Side-chain edits in a minibinder against a DUF5615 protein

The starting design was a helical minibinder of 71 residues, modelled with its first two helices against a DUF5615 domain-containing protein from the Terrabacteria group. All structures and effects on binding described here were computed by a predictive model, and none was measured.

Target sequence: MRLLLDEHFSTAIAEQLRKRGHDVIAAAALAELRHRDDAEVLVWATAQRRVVVTEDAADYLVLHEQYLSRGLRHRGIVLTSARRFPRSRAGIGRLVRALDGLLKSRPADDSLVADVLWL

Starting binder sequence: SEEEEAARREQFDAFLDWLRELRSLEEFREAARKLQWLIDLYKEAGYAEEVEEFLREREEELEEEERRRRQ

On the binder's first helix, Gln11, Ala14, Phe15 and Trp18 gathered around Trp118, on a strand of the target. Binder Trp18 also touched target Ala57 and Ala58, while binder Glu21 reached a target loop at Ser81 and Arg83. On the binder's second helix, Leu35, Trp37 and Leu38 lay against Leu61 of a target helix, and Lys34 formed a salt bridge with target Asp59.

The first variant, Phe15Val, was predicted to destabilize the complex greatly. The phenylalanine ring had rested against target Trp118, which the shorter valine only grazed. Binder Leu35 gained contact with target Ala58, but binder Gln11 lost its hydrogen bond and binder Leu38 left target Leu61, suggesting that the ring helped seat both helices.

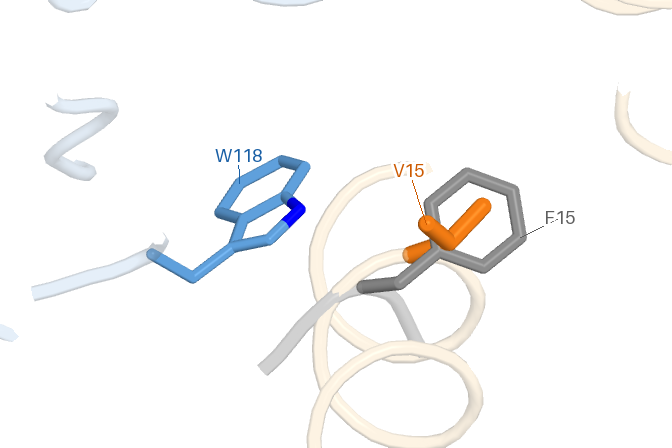
Phe15Val beside target Trp118, with the old side chain in gray, the new one in orange and the target in blue. The close-ups each come from a single predicted structure, whose polar contacts are dashed; the description keeps to bonds found in a majority of the models.

Gln11Met came out far behind the starting design in the prediction. Glutamine had lain against target Leu117 and Trp118 and hydrogen-bonded to the latter's backbone. With methionine, the binder could not be placed reliably, perhaps because this nonpolar side chain is a poor partner for a strand's polar backbone.

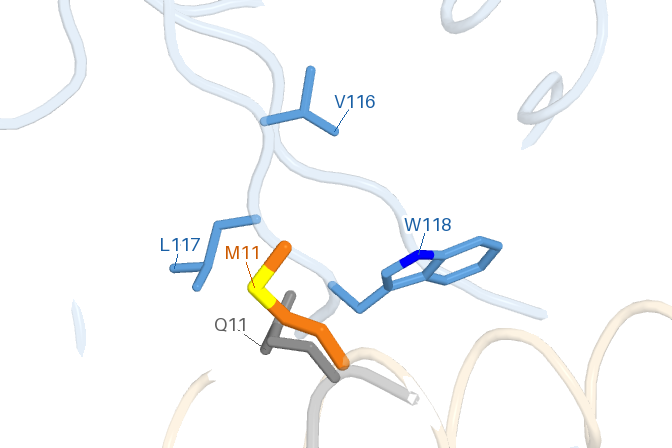
Gln11Met, laid onto the earlier pose, with target Val116, Leu117 and Trp118.

Trp18Phe/Lys34Arg/Leu35Glu was predicted to be damaging. The binder sat differently: its Phe18 had no lasting contact, its Arg34 lay against target Ser105, and its Glu35 paired with target Arg106. These interactions apparently did not replace the original nonpolar packing and the salt bridge to target Asp59, though no single edit could be blamed.

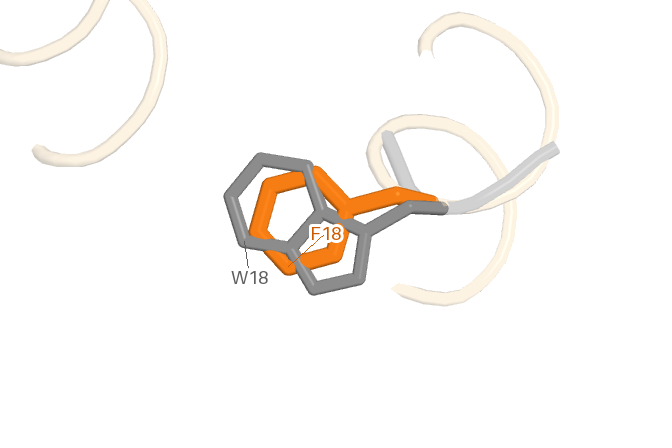
Trp18Phe, with the old binder laid onto the new pose.

Ala45Leu was predicted to stabilize the complex and became the best design so far. Neither side chain at this second-helix position held a contact with the target, so the contacts did not explain the gain.

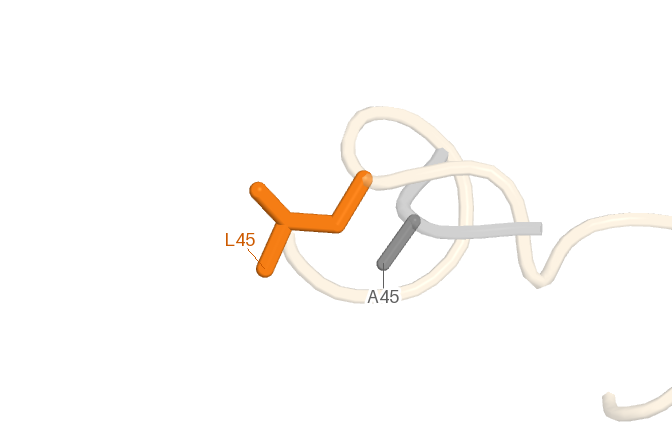
Ala45Leu on the binder.

Trp37Phe, added to that design, was predicted to be highly damaging. Tryptophan had covered target Leu61, His64 and Glu65, whereas phenylalanine no longer reached His64. In this setting, the smaller ring may have covered too little of the target helix.

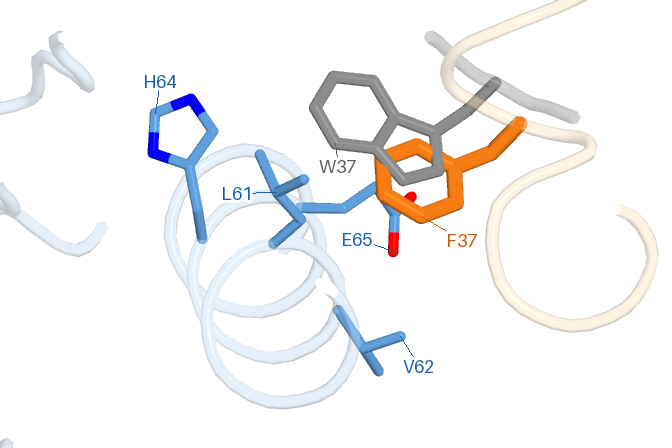
Trp37Phe with target Leu61, Val62, His64 and Glu65.

The prediction put Gln11Ile/Ala14Glu/Glu21Gln far behind the best design so far. No dependable arrangement of the two chains emerged. The edits removed a hydrogen-bonding amide, put a charge beside target Trp118 and neutralized an acid next to target Arg83, any of which could have contributed.

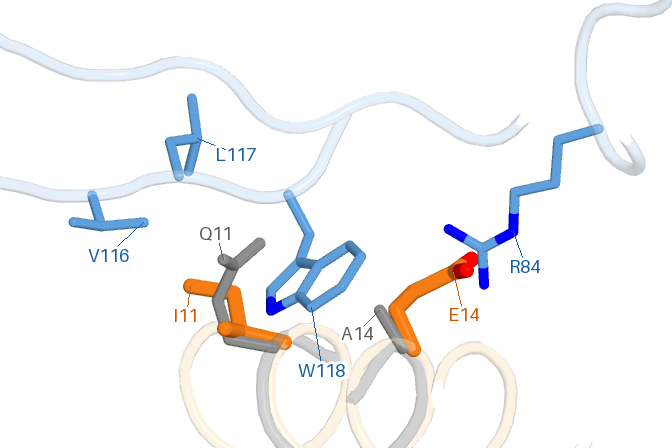
Gln11Ile and Ala14Glu, laid onto the earlier pose, with target Arg84, Val116, Leu117 and Trp118.

Ala14Leu/Lys34Asp/Leu35Met was predicted to destabilize the complex severely, and the binder's position became uncertain. Aspartate in place of lysine would be expected to repel target Asp59. Extra bulk beside target Trp118 or altered packing at target Leu61 may also have mattered.

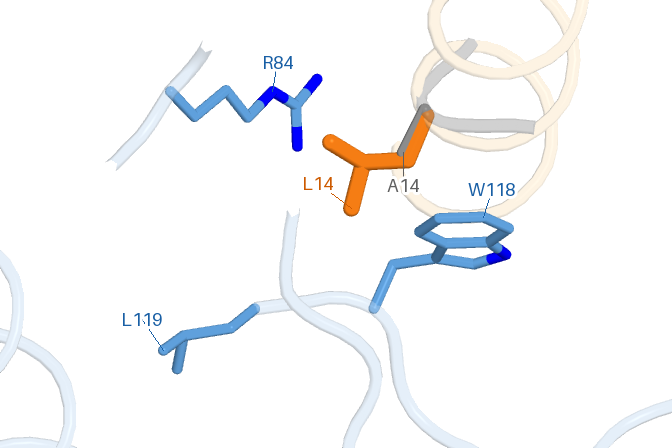
Ala14Leu, laid onto the earlier pose, with target Arg84, Trp118 and Leu119.

Leu35Glu alone came out far behind in the prediction. The binder's leucine had nestled against target Leu61, and with glutamate there was no convincing fit. Burying a charge against a nonpolar surface strips away its water without supplying a partner, which probably accounted for the loss.

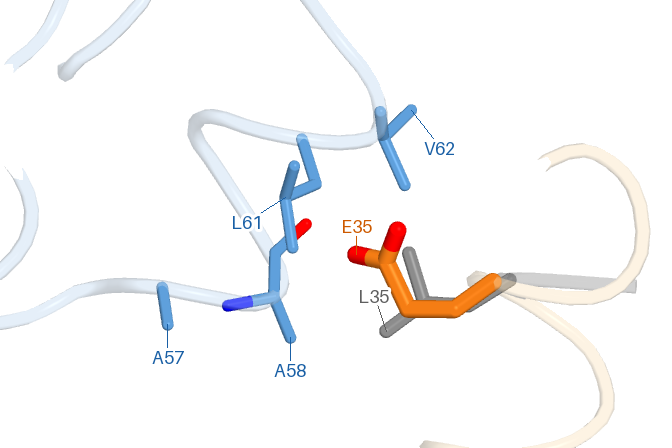
Leu35Glu, laid onto the earlier pose, with target Ala57, Ala58, Leu61 and Val62.

Arg23Asp was predicted to be advantageous and was carried forward with Ala45Leu. This position, in the loop between the binder's first two helices, had no persistent target contact before or after the edit. One possibility is that a negative charge suited the target loop bearing Arg83 and Arg84, since charges attract without touching.

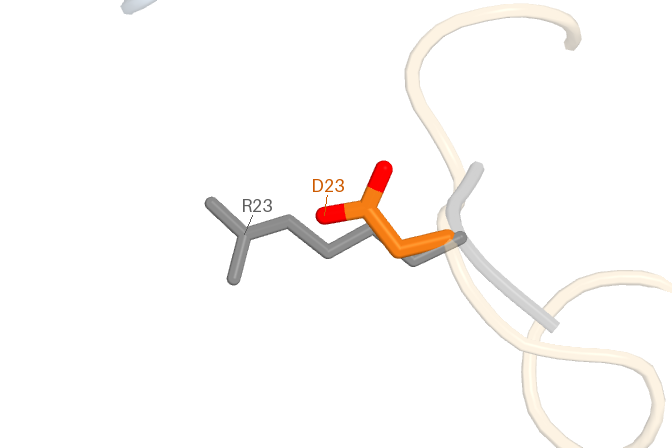
Arg23Asp on the binder.

Gln11Lys/Ala14Gly/Trp37Phe came out ahead in the prediction, and all three edits joined the best design so far. Binder Lys11 gave up glutamine's packing against target Leu117 and Trp118, but made a salt bridge with target Asp115 and a backbone hydrogen bond with Trp118. Binder Gly14 only brushed that tryptophan. Binder Phe37 lay against target Val62 and Glu65, leaving Leu61 and His64, and binder Glu21 gained contact with target Arg84.

The new salt bridge was a plausible source of the gain, but no variant isolated it. Trp37Phe had been highly damaging in the prediction when made alone, so either its companions outweighed the cost or the ring fitted differently in the changed binder.

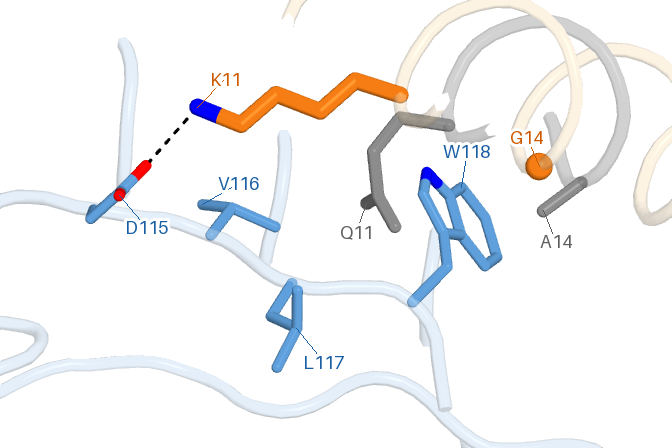
Gln11Lys and Ala14Gly with target Asp115, Val116, Leu117 and Trp118.

Glu60Ala was predicted to be tolerated, with little change, and was not kept. Neither residue at this third-helix position engaged the target. Binder Glu21 lost its contact with target Arg84, which suggested that this contact mattered little.

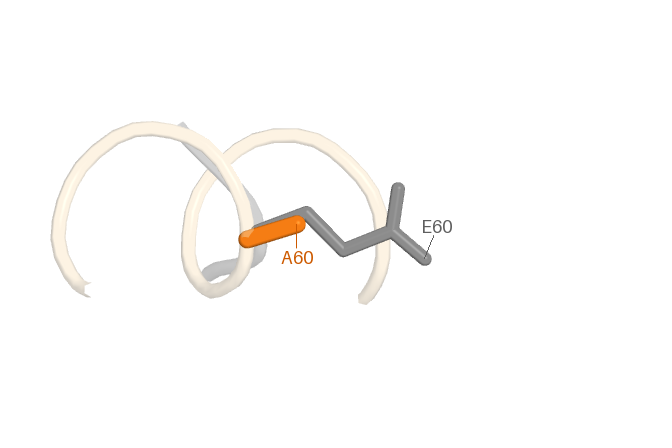
Glu60Ala on the binder.

Glu21Met/Glu27Gln/Leu35Ile was predicted to be very damaging, leaving no trustworthy placement. Binder Glu21 had hydrogen-bonded with target Ser81 and Arg83, a polar setting ill suited to methionine. Binder Leu35 had fitted against target Ala58 and Leu61, where isoleucine, which branches closer to the backbone, might fit less well. Binder Glu27 had no regular partner on the target.

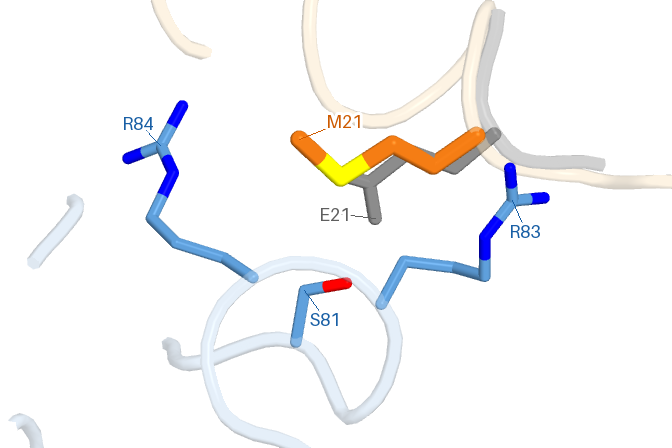
Glu21Met with target Ser81, Arg83 and Arg84.

Asp23Glu came out about level in the prediction, so aspartate stayed. In the best design so far, binder Asp23 now formed a salt bridge with target Arg83. Glutamate kept that bridge and added some packing against the arginine, suggesting that charge mattered more here than length.

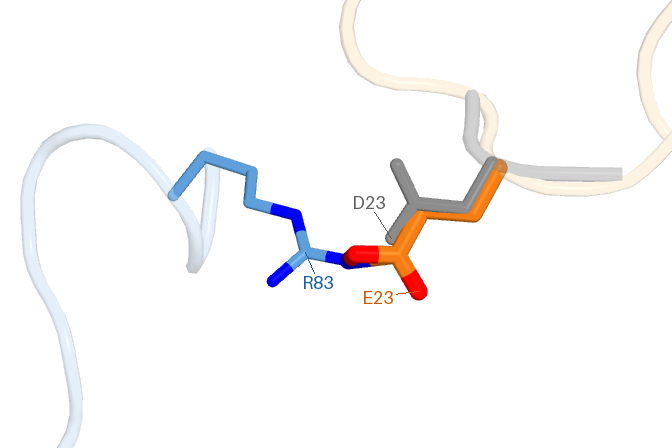
Asp23Glu with target Arg83.

Glu27Gln alone was predicted to be roughly neutral and was not adopted. Neither side chain held on to the target. This pointed to Glu21Met, Leu35Ile or both as the likelier cause of the loss when the three edits came together.

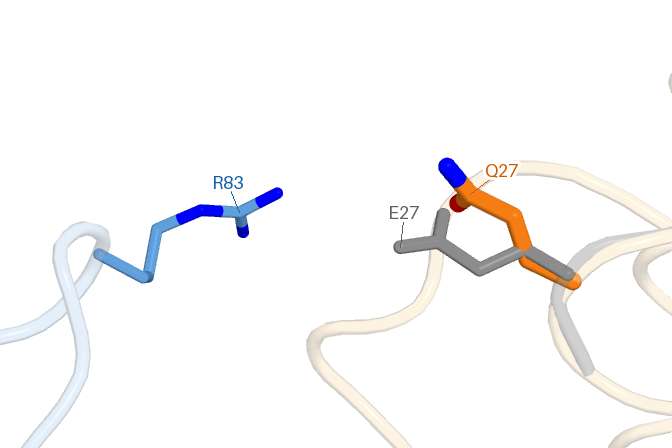
Glu27Gln with target Arg83.

Phe37Met was predicted to destabilize the complex sharply. The ring had covered target Val62 and Glu65, while methionine only skimmed Glu65. Binder Phe15 gained contact with target Leu61, and binder Leu38 a backbone hydrogen bond with target Glu65, but these did not compensate. A flexible chain seemed a poor substitute for a flat, rigid ring on this helix.

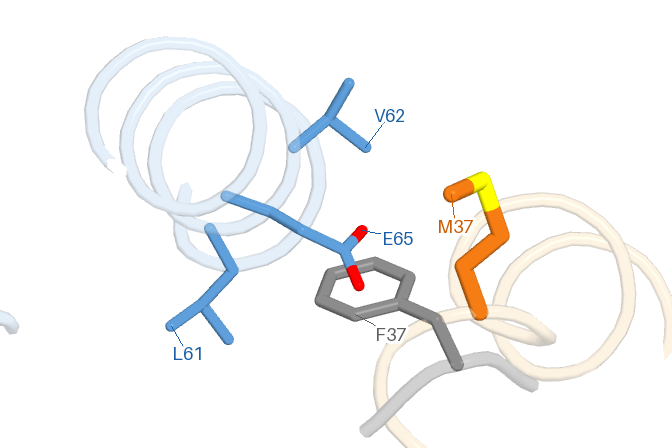
Phe37Met with target Leu61, Val62 and Glu65.

Lys11Thr/Glu21Lys/Phe37Leu fell far behind in the prediction, with no well-defined complex. Threonine could not form the salt bridge to target Asp115, lysine brought positive charge toward target Arg83 and Arg84, and leucine removed the ring beside target Val62. Their separate costs remained unknown.

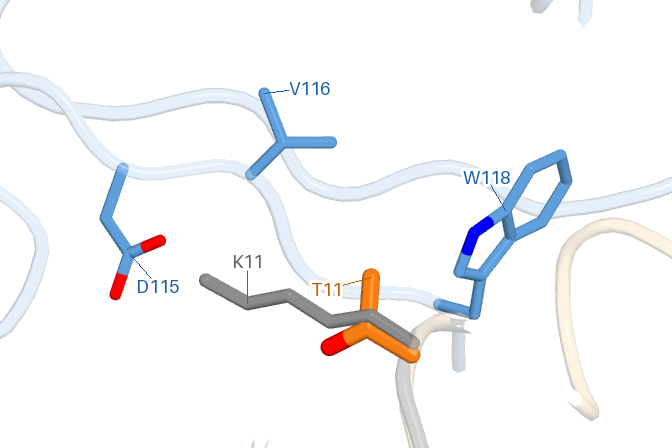
Lys11Thr, laid onto the earlier pose, with target Asp115, Val116 and Trp118.

Leu35Arg was predicted to be severely damaging. Leucine had sat against target Ala58 and Leu61, and with arginine the binder found no reliable seat. Glutamate had fared similarly, so this nonpolar patch appeared to reject either charge.

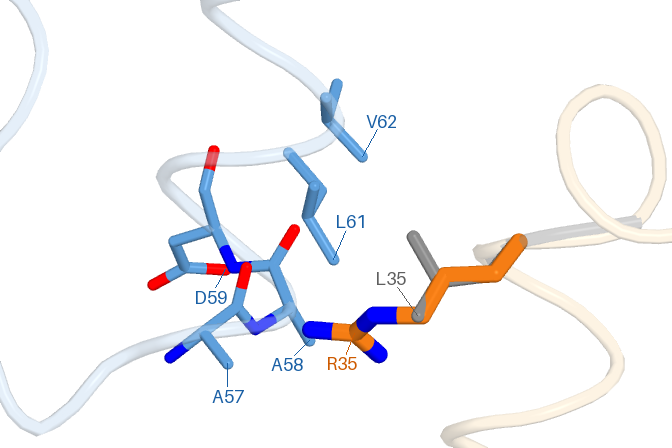
Leu35Arg, laid onto the earlier pose, with target Ala57, Ala58, Asp59, Leu61 and Val62.

Lys11Leu/Asp17Glu/Asp23Val was predicted to destabilize the complex greatly, leaving its geometry in doubt. Nonpolar side chains replaced the partners of target Asp115 and Arg83. Losing those salt bridges seemed a likelier cause than the conservative edit at binder position 17, which had not been engaging the target, but the edits were not tried separately.

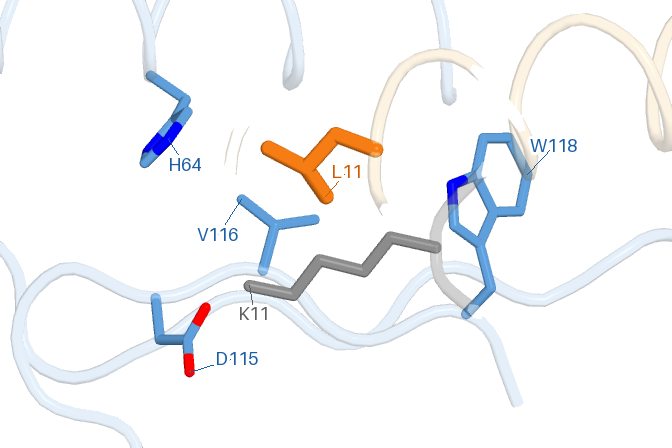
Lys11Leu with target His64, Asp115, Val116 and Trp118.

The best design overall carried Gln11Lys/Ala14Gly/Arg23Asp/Trp37Phe/Ala45Leu. It came out far ahead of the starting design in the prediction, and its interface was modelled with confidence.

Final binder sequence: SEEEEAARREKFDGFLDWLRELDSLEEFREAARKLQFLIDLYKELGYAEEVEEFLREREEELEEEERRRRQ

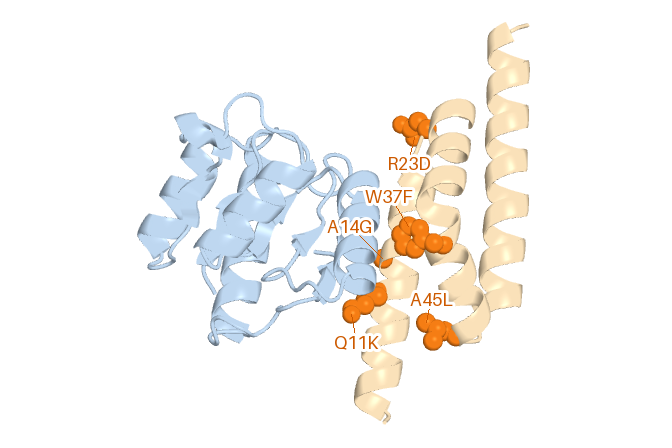
The whole final complex, with the target in pale blue, the binder in pale orange and the side chains that differ from the start as orange spheres.

Against this target, the predictions favored a nonpolar center bordered by complementary charges. At the center, binder Phe15 and Trp18 set large rings against target Trp118, and binder Leu35 and Leu38 covered target Leu61. Binder position 37 did best with an aromatic ring near target Glu65, though phenylalanine came out ahead only alongside other edits. At the border, binder Lys11 and Lys34 met target Asp115 and Asp59, while binder Glu21 and either acidic residue at position 23 faced the target loop around Arg83. The case for binder Trp18, Glu21 and Lys34 rested on contacts and combined edits, and that for Leu38 on contacts alone. Leucine at binder position 45 was also favored, without an evident contact.

The predictions argued against shrinking binder Phe15 to valine, putting either charge at position 35, or using methionine at position 11 or 37. They also disfavored combinations that removed or reversed the binder's charges opposite target Asp59, Arg83 and Asp115.